Interviewer: The starting design is a nanobody against a CxxC motif-containing protein from Eubacteriales.

Target sequence: MKKTDKHQELICIICPRGCRLTAETGPDGKLEISGNSCPRGIEYARQELTAPMRVLTALMRLQNMEKPVSVKTDRPVPKALLFDCAAEIYRTHPAPPVRRGDILIRDLCGTGCNVVATRDAIAGESR

Starting nanobody: DVQLQASGGGSVQAGGSLRLSCVASQNVSNFILLGWYRQVPGSQRERVALIFLGTPKYAGSVEGRFTISRDNAKNSIYLQMNNLKPEDSAVYYCRAVDDESYWGQGTQVTVSS

A model of the two together, with the target as the first chain:
Amino acid sequence: MKKTDKHQELICIICPRGCRLTAETGPDGKLEISGNSCPRGIEYARQELTAPMRVLTALMRLQNMEKPVSVKTDRPVPKALLFDCAAEIYRTHPAPPVRRGDILIRDLCGTGCNVVATRDAIAGESR
Amino acid sequence: DVQLQASGGGSVQAGGSLRLSCVASQNVSNFILLGWYRQVPGSQRERVALIFLGTPKYAGSVEGRFTISRDNAKNSIYLQMNNLKPEDSAVYYCRAVDDESYWGQGTQVTVSS
Repeated sequence: MKKTDKHQELICIICPRGCRLTAETGPDGKLEISGNSCPRGIEYARQELTAPMRVLTALMRLQNMEKPVSVKTDRPVPKALLFDCAAEIYRTHPAPPVRRGDILIRDLCGTGCNVVATRDAIAGESR
Repeated sequence: DVQLQASGGGSVQAGGSLRLSCVASQNVSNFILLGWYRQVPGSQRERVALIFLGTPKYAGSVEGRFTISRDNAKNSIYLQMNNLKPEDSAVYYCRAVDDESYWGQGTQVTVSS
């Protein structure tokens, strides 16, 4: 089925109420949000439906080491760019040593987000 | 349902200039990312220049030579390419991203030495 359906539903996560939100896209392309209990639900739905963002976590290979290091983006990246971002991570091979928090890629895929190590990785460790 | 029409490619000698254009079927201000990518046969499509949340960014190989811009009134994005080199030869694709990713059909750039 082609993604031209102008009716979408999601759950607001801004507050504990968990409102069921309905989004309708009119002929003019404008999004109409309903089902919210507060104004923040409208903005949440608009952001999620037009520009969803995700923190990306991955495993990154280091030069001359078999074990990869776990990494994450330091800010959310657009969901539609997750594949691009993962591909850049997988083909980048930093040299050890790597310390938790080190920036291993700057400006991932032009997003302004960095890829940071979530663990240490030091050459010569065999644990 | 977003359509992108790329144009402006062609043949040029090294050191020359070209300007690529991409016209969108929707207002280009609706997209969080607008950009140009390029591809040589047998290789992955590579990033050339982006406007992400209003900020232009460039691949290192083109920085200082290429300029990305947009014209919201014309629903268009542009890539001004100066001081072209043979390694810039590729099919250039424009891209727009909102909750999905949309691509133009590509325009060939050929730079001869």

How does it sit?

Designer: Every structure and binding effect discussed here is computed, not measured. Numbering runs sequentially along each chain, without an antibody scheme.

In CDR1, I32 rests against target A51 and P78, and L33 against target L81. Framework R47 meets target C109. In CDR2, L50 and K57 lie against target G110, K57 forms a salt bridge with target D107, and F52 covers target P78 and T111. In CDR3, R95 makes a salt bridge with target D84, while D99 touches target P52 and hydrogen-bonds backbone to backbone with target T50.

Interviewer: What happens with I32F and F52P?

Designer: Predicted binding is greatly reduced. The candidate has no reliable placement, so its contacts are unknown. Both original residues meet target P78. Phenylalanine may crowd that spot, while proline removes an aromatic face and constrains the CDR2 backbone.

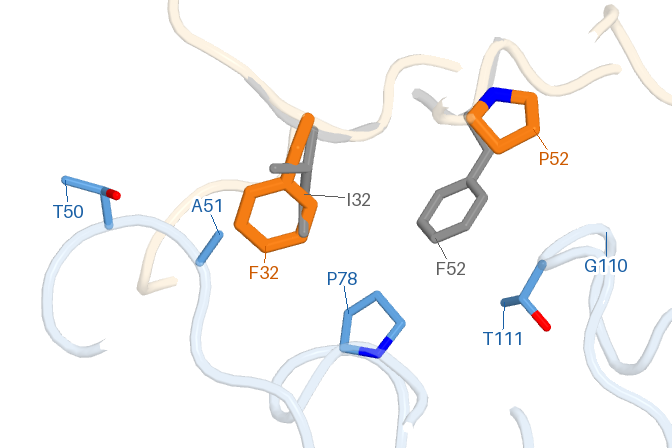
I32F and F52P overlaid on the earlier pose near target A51, P78 and T111, with old side chains gray, new ones orange and target residues blue. Throughout, dashed lines are the polar contacts of just the one model drawn; the text goes by what most predictions agree on, which may be fewer bonds.

Interviewer: And L33Q with L50K?

Designer: That pair is predicted to be very harmful. The leucines lie against target L81 and G110, and their replacements cannot be placed with confidence. Burying an amide and a charge there would probably cost favorable interactions with water.

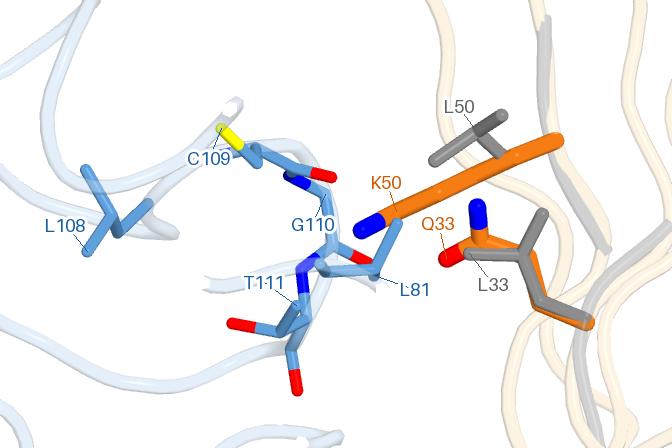
L33Q and L50K overlaid on the earlier pose, near target L81, C109 and G110.

Interviewer: What about R95K and D99H in CDR3?

Designer: Predicted binding is reduced, and the arrangement is uncertain. Lysine keeps the charge but may not reach target D84 as arginine does. Histidine could also fit poorly beside target T50 and P52.

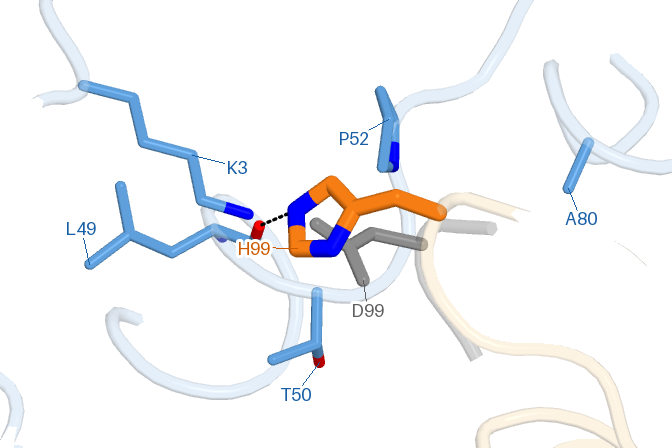
D99H near target T50, P52 and A80.

Interviewer: How do V97F and S101L fare in the same loop?

Designer: They sharply reduce predicted binding. Both original residues graze target A80, and V97 also brushes target L81. Two larger side chains may overfill the space, though there is no dependable structure to confirm it.

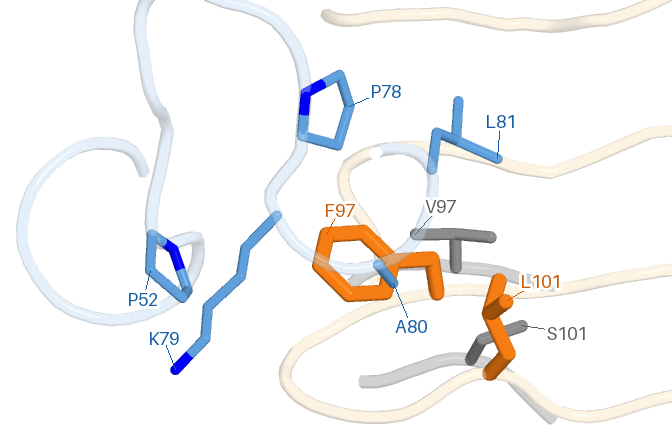
V97F and S101L beside target P78, A80 and L81.

Interviewer: Suppose I32V comes with R95Y?

Designer: The combination is predicted to be harmful. Valine offers less surface to target A51 and P78, and tyrosine cannot form the salt bridge with target D84. The new contacts are unresolved, and either mutation could be responsible.

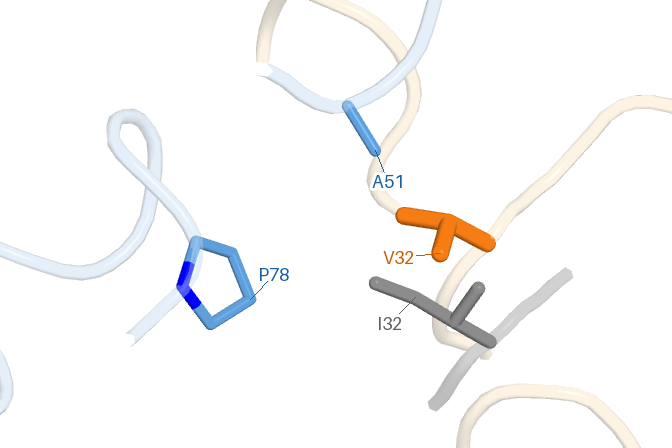
I32V beside target A51 and P78.

Interviewer: And R95Y with D99L?

Designer: Predicted binding is reduced by a large margin, again without a clear docking position. Besides losing the charge facing target D84, this candidate puts a greasy side chain near target T50 and P52, where it might disturb the loop's backbone hydrogen bond.

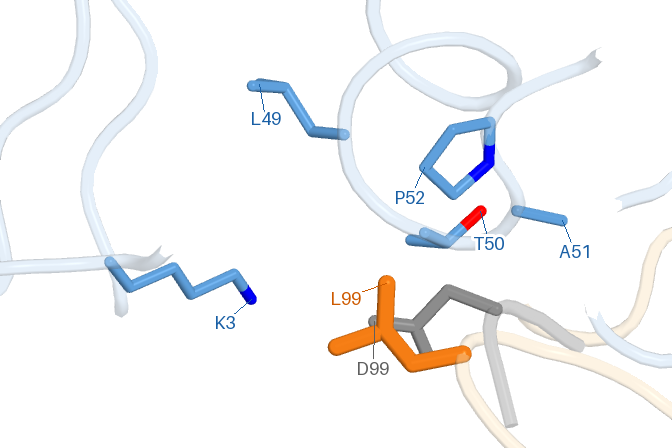
D99L near target L49, T50 and P52.

Interviewer: What does L50F with D99N do?

Designer: Predicted binding is essentially unchanged. F50 meets target G110 as leucine does. N99 gives up target T50 and P52 and only skims A80. Elsewhere, binder K57 gains a hydrogen bond to the target G110 backbone, and V97 settles against target L81. These gains may offset the losses. The starting sequence remains the working design.

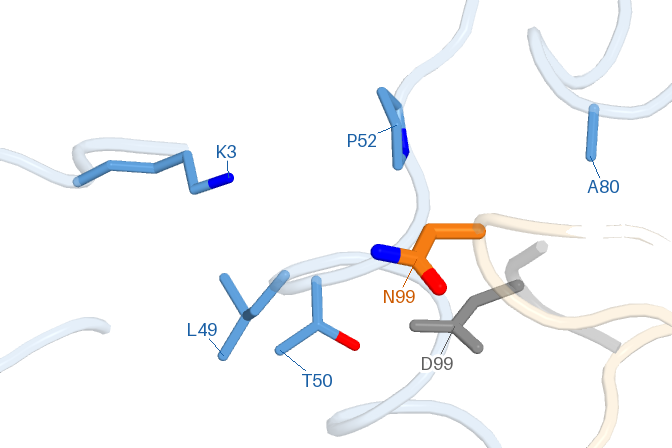
D99N with target T50, P52 and A80.

Interviewer: How about L53F in CDR2 and D98N in CDR3?

Designer: Predicted binding is improved, and both mutations enter the working design. L53 has no steady partner, whereas F53 rests on target M53, and aromatic rings pair well with methionine's polarizable sulfur. N98 keeps the same faint contacts with target T50, A51, P52 and A80. The ring is the more visible explanation, but removing a negative charge could contribute too.

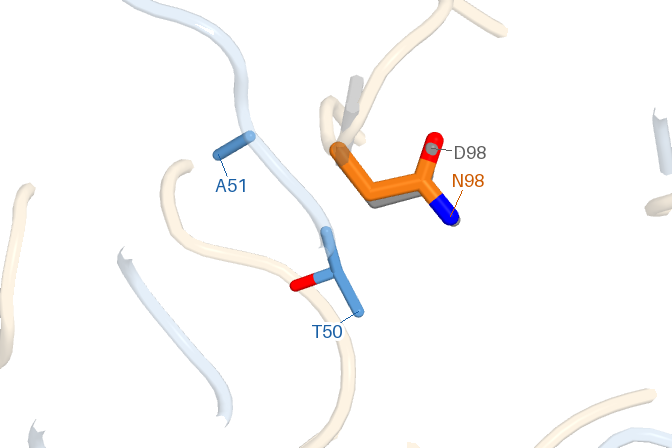
D98N beside target T50 and A51.

Interviewer: From there, what about F52W and R95K?

Designer: They are predicted to be strongly harmful, and the binder's position becomes unclear. Tryptophan may be too broad for the site at target P78 and T111, while lysine may weaken the pairing with target D84.

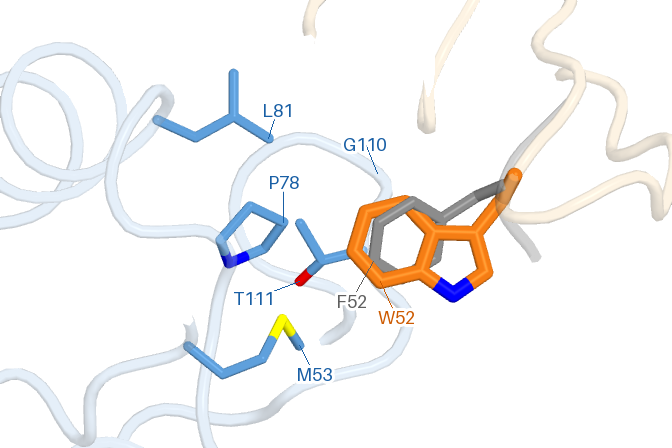
F52W near target M53, P78 and T111.

Interviewer: And N30K in CDR1 with F52E?

Designer: Predicted binding is greatly reduced, with no trustworthy placement. Binder N30 has no steady contact to lose, so suspicion falls on F52E, which substitutes a charge for the ring covering target P78 and T111. An effect of the lysine cannot be excluded.

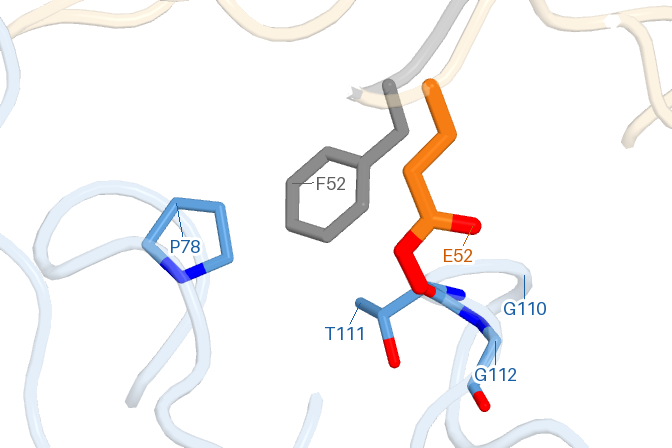
F52E near target P78, G110 and T111.

Interviewer: What comes of I32T and S101A?

Designer: A large reduction in predicted binding. In the working design, I32 touches target Q47, A51 and P78, but T32 retains only A51. Binder position 101 grazes target A80 either way. A smaller, polar side chain at 32 probably suits this largely nonpolar patch poorly.

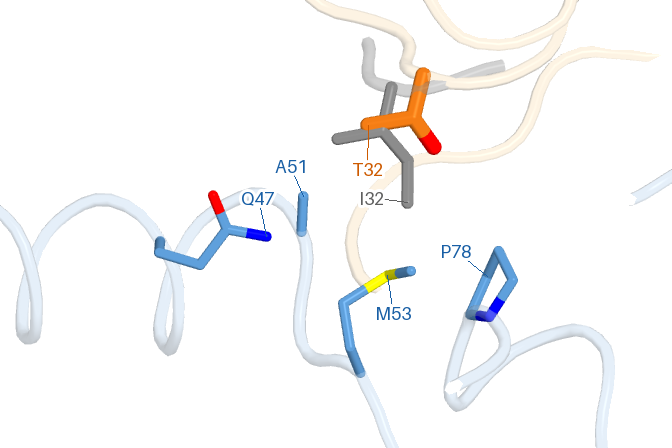
I32T with target Q47, A51 and P78.

Interviewer: How does L50P with N98G compare?

Designer: It is predicted to be very harmful. P50 loses target G110, and G98 keeps only a glancing contact with target A80. Binder R47 also leaves target C109, and D99 leaves target P52. Proline restricts a backbone and glycine loosens it, so altered loop shapes could explain the wider losses.

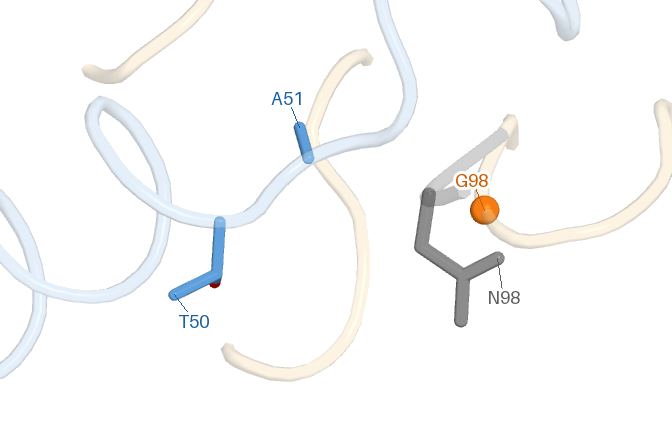
N98G beside target T50 and A51.

Interviewer: What about S29D in CDR1 with K57T?

Designer: Predicted binding is much reduced. T57 hydrogen-bonds to the target G110 backbone, but the salt bridge with target D107 disappears, as does binder R47's contact with target C109. Position 29 has no steady partner before or after. The new hydrogen bond seems a poor substitute for what is lost.

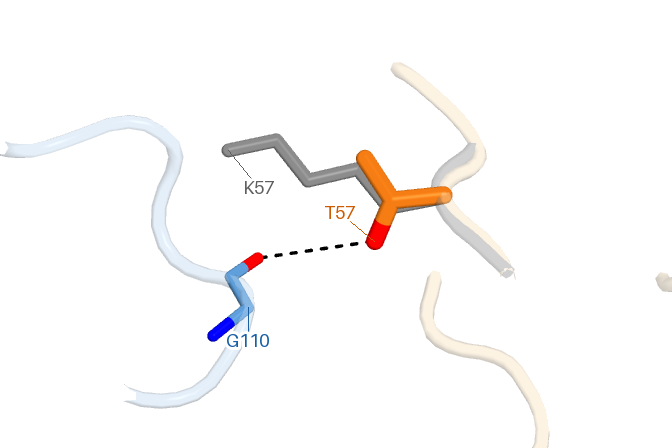
K57T near target G110, with the old binder overlaid on the new pose.

Interviewer: And F52Y with K57R?

Designer: This pair is predicted to be helpful and joins the working design. Y52 keeps a ring against target P78 and T111. R57 retains the salt bridge with target D107, lies against target G110 and hydrogen-bonds to its backbone. Binder L33 also regains its contact with target L81, which had lapsed. Arginine's broad guanidinium group can serve several partners, which may help, although the tyrosine's share cannot be separated.

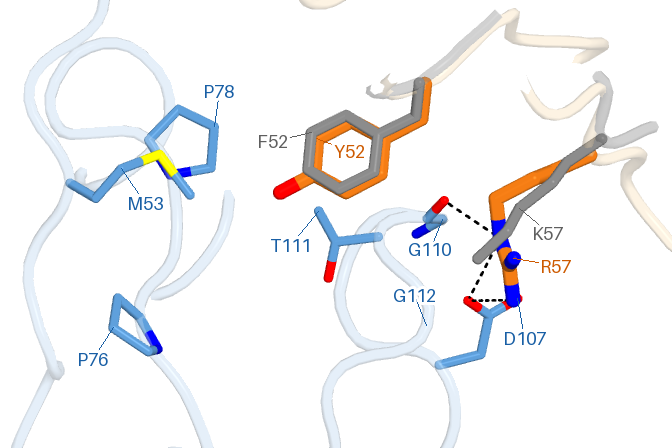
F52Y and K57R with target P78, D107, G110 and T111.

Interviewer: What happens with F53I and the CDR3 mutation E100Q?

Designer: They are predicted to be harmless but bring no gain, so neither is kept. I53 meets target Y44 instead of M53, while binder I32 picks up target M53, perhaps compensating. Position 100 only brushes target A80, charged or not.

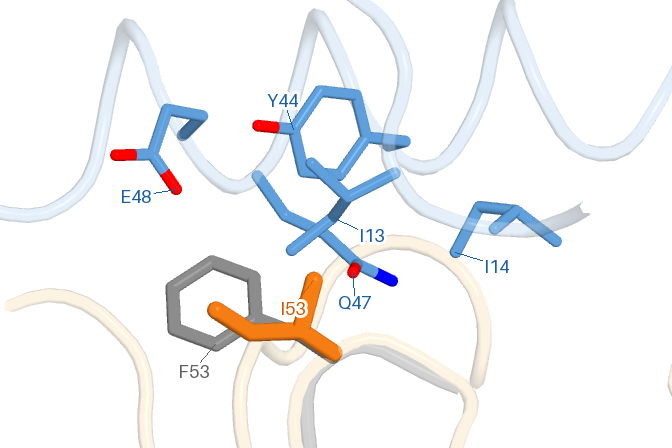
F53I near target Y44, Q47 and E48, with the old binder overlaid on the new pose.

Interviewer: Suppose Y52F is paired with D99A?

Designer: Predicted binding is reduced. F52 still covers target P78 and T111. A99 keeps the backbone hydrogen bond with target T50, which uses no side-chain atoms, but loses target P52. Binder L33 also slips off target L81. Those losses may explain the result, but the missing tyrosine hydroxyl could matter as well.

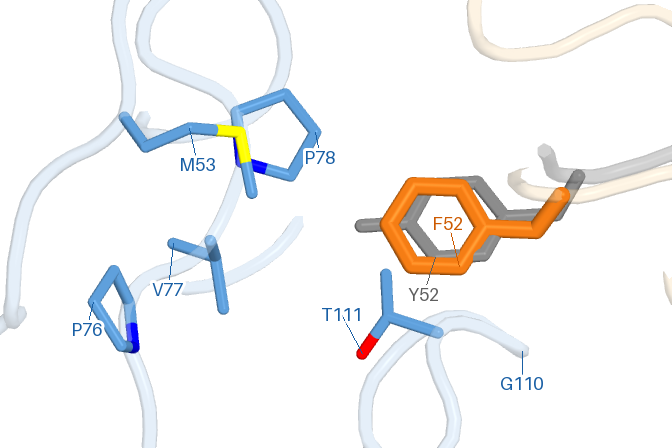
Y52F near target P76, P78 and T111.

Interviewer: How about L33I and Y52H?

Designer: Predicted binding is sharply reduced, and the new contacts cannot be assigned. Isoleucine branches closer to the backbone and may fit target L81 less well. Histidine offers target P78 and T111 a smaller, more polar ring.

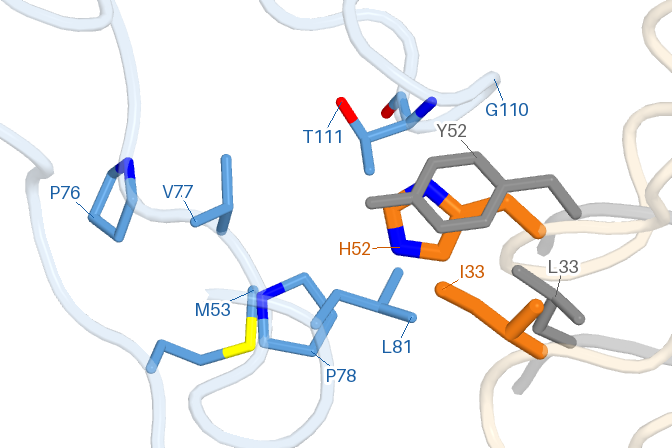
L33I and Y52H near target P78, L81 and T111.

Interviewer: What does I32V do alongside V97L?

Designer: Predicted binding is improved, and the working design takes both. V32 keeps target A51 but lets go of P78. Meanwhile, L97 sits against target P78, A80 and L81, where valine only grazed the latter two. Leucine's extra reach plausibly fills this nonpolar patch. The earlier V97F candidate suggests a size or shape limit, though it also carried S101L. Since I32V appears in both a helpful and a harmful pair, its own effect remains open.

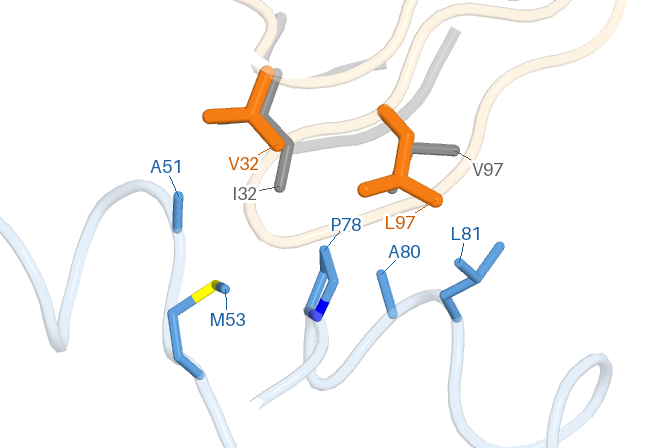
I32V and V97L with target A51, P78, A80 and L81.

Interviewer: And L50A with E100I?

Designer: That candidate is predicted to be harmful and is not kept. A50 no longer reaches target G110, and I100 merely skims target A80, as glutamate does. Binder S29 gains a backbone hydrogen bond with target Q47, V32 also meets that glutamine, and R57 leans on target G110. These additions apparently fail to make up for the missing leucine.

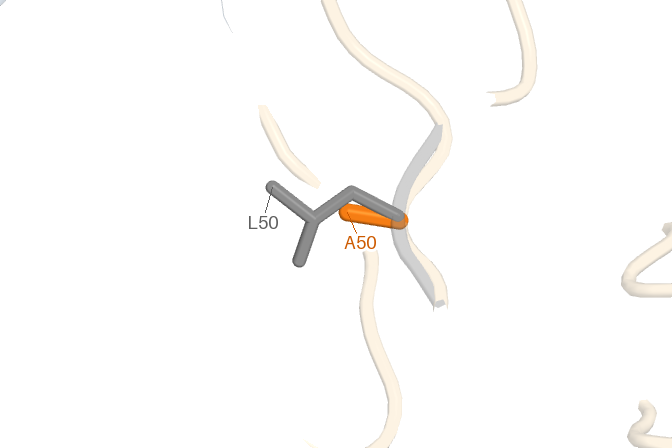
L50A, with the old binder overlaid on the new pose and no target residue close enough to draw.

Interviewer: Which design is best overall?

Designer: The one carrying I32V, F52Y, L53F, K57R, V97L and D98N. Its predicted binding is greatly improved over the start, and its interface is modelled with confidence.

Final sequence: DVQLQASGGGSVQAGGSLRLSCVASQNVSNFVLLGWYRQVPGSQRERVALIYFGTPRYAGSVEGRFTISRDNAKNSIYLQMNNLKPEDSAVYYCRALNDESYWGQGTQVTVSS

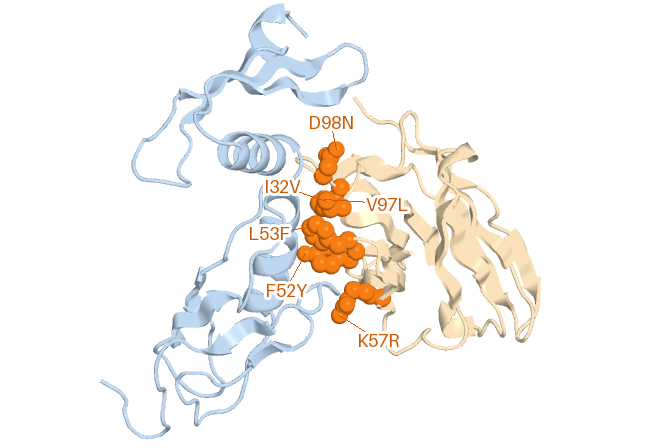
The whole final complex, with the target pale blue, the binder pale orange and side chains that differ from the start as orange spheres.

Interviewer: So what does this target want from a binder?

Designer: The predictions favor well-fitted nonpolar contacts around target P78, A80 and L81, supplied by leucines at binder positions 33 and 97 and a tyrosine or phenylalanine at 52. They favor valine or isoleucine at 32 against target A51, and a substantial hydrophobic residue at 50, leucine or phenylalanine, over target G110. At 53, phenylalanine reaches target M53, though isoleucine appears tolerated.

Around those contacts, they favor arginine at 95 facing target D84, framework R47 against target C109 and G110, and a long, positive side chain at 57. R57 pairs with target D107 when introduced but rests on target T111 in the final model, so that salt bridge is less certain. Binder D99 holds target T50 and P52, although one candidate with asparagine does about as well without those contacts.

The predictions disfavor candidates with proline at 50 or 52, polar replacements at 32, 33 or 50, alanine at 50, a charged or differently sized residue at 52, or any tested replacement of R95. Because the mutations come in pairs, each single-position preference remains an inference.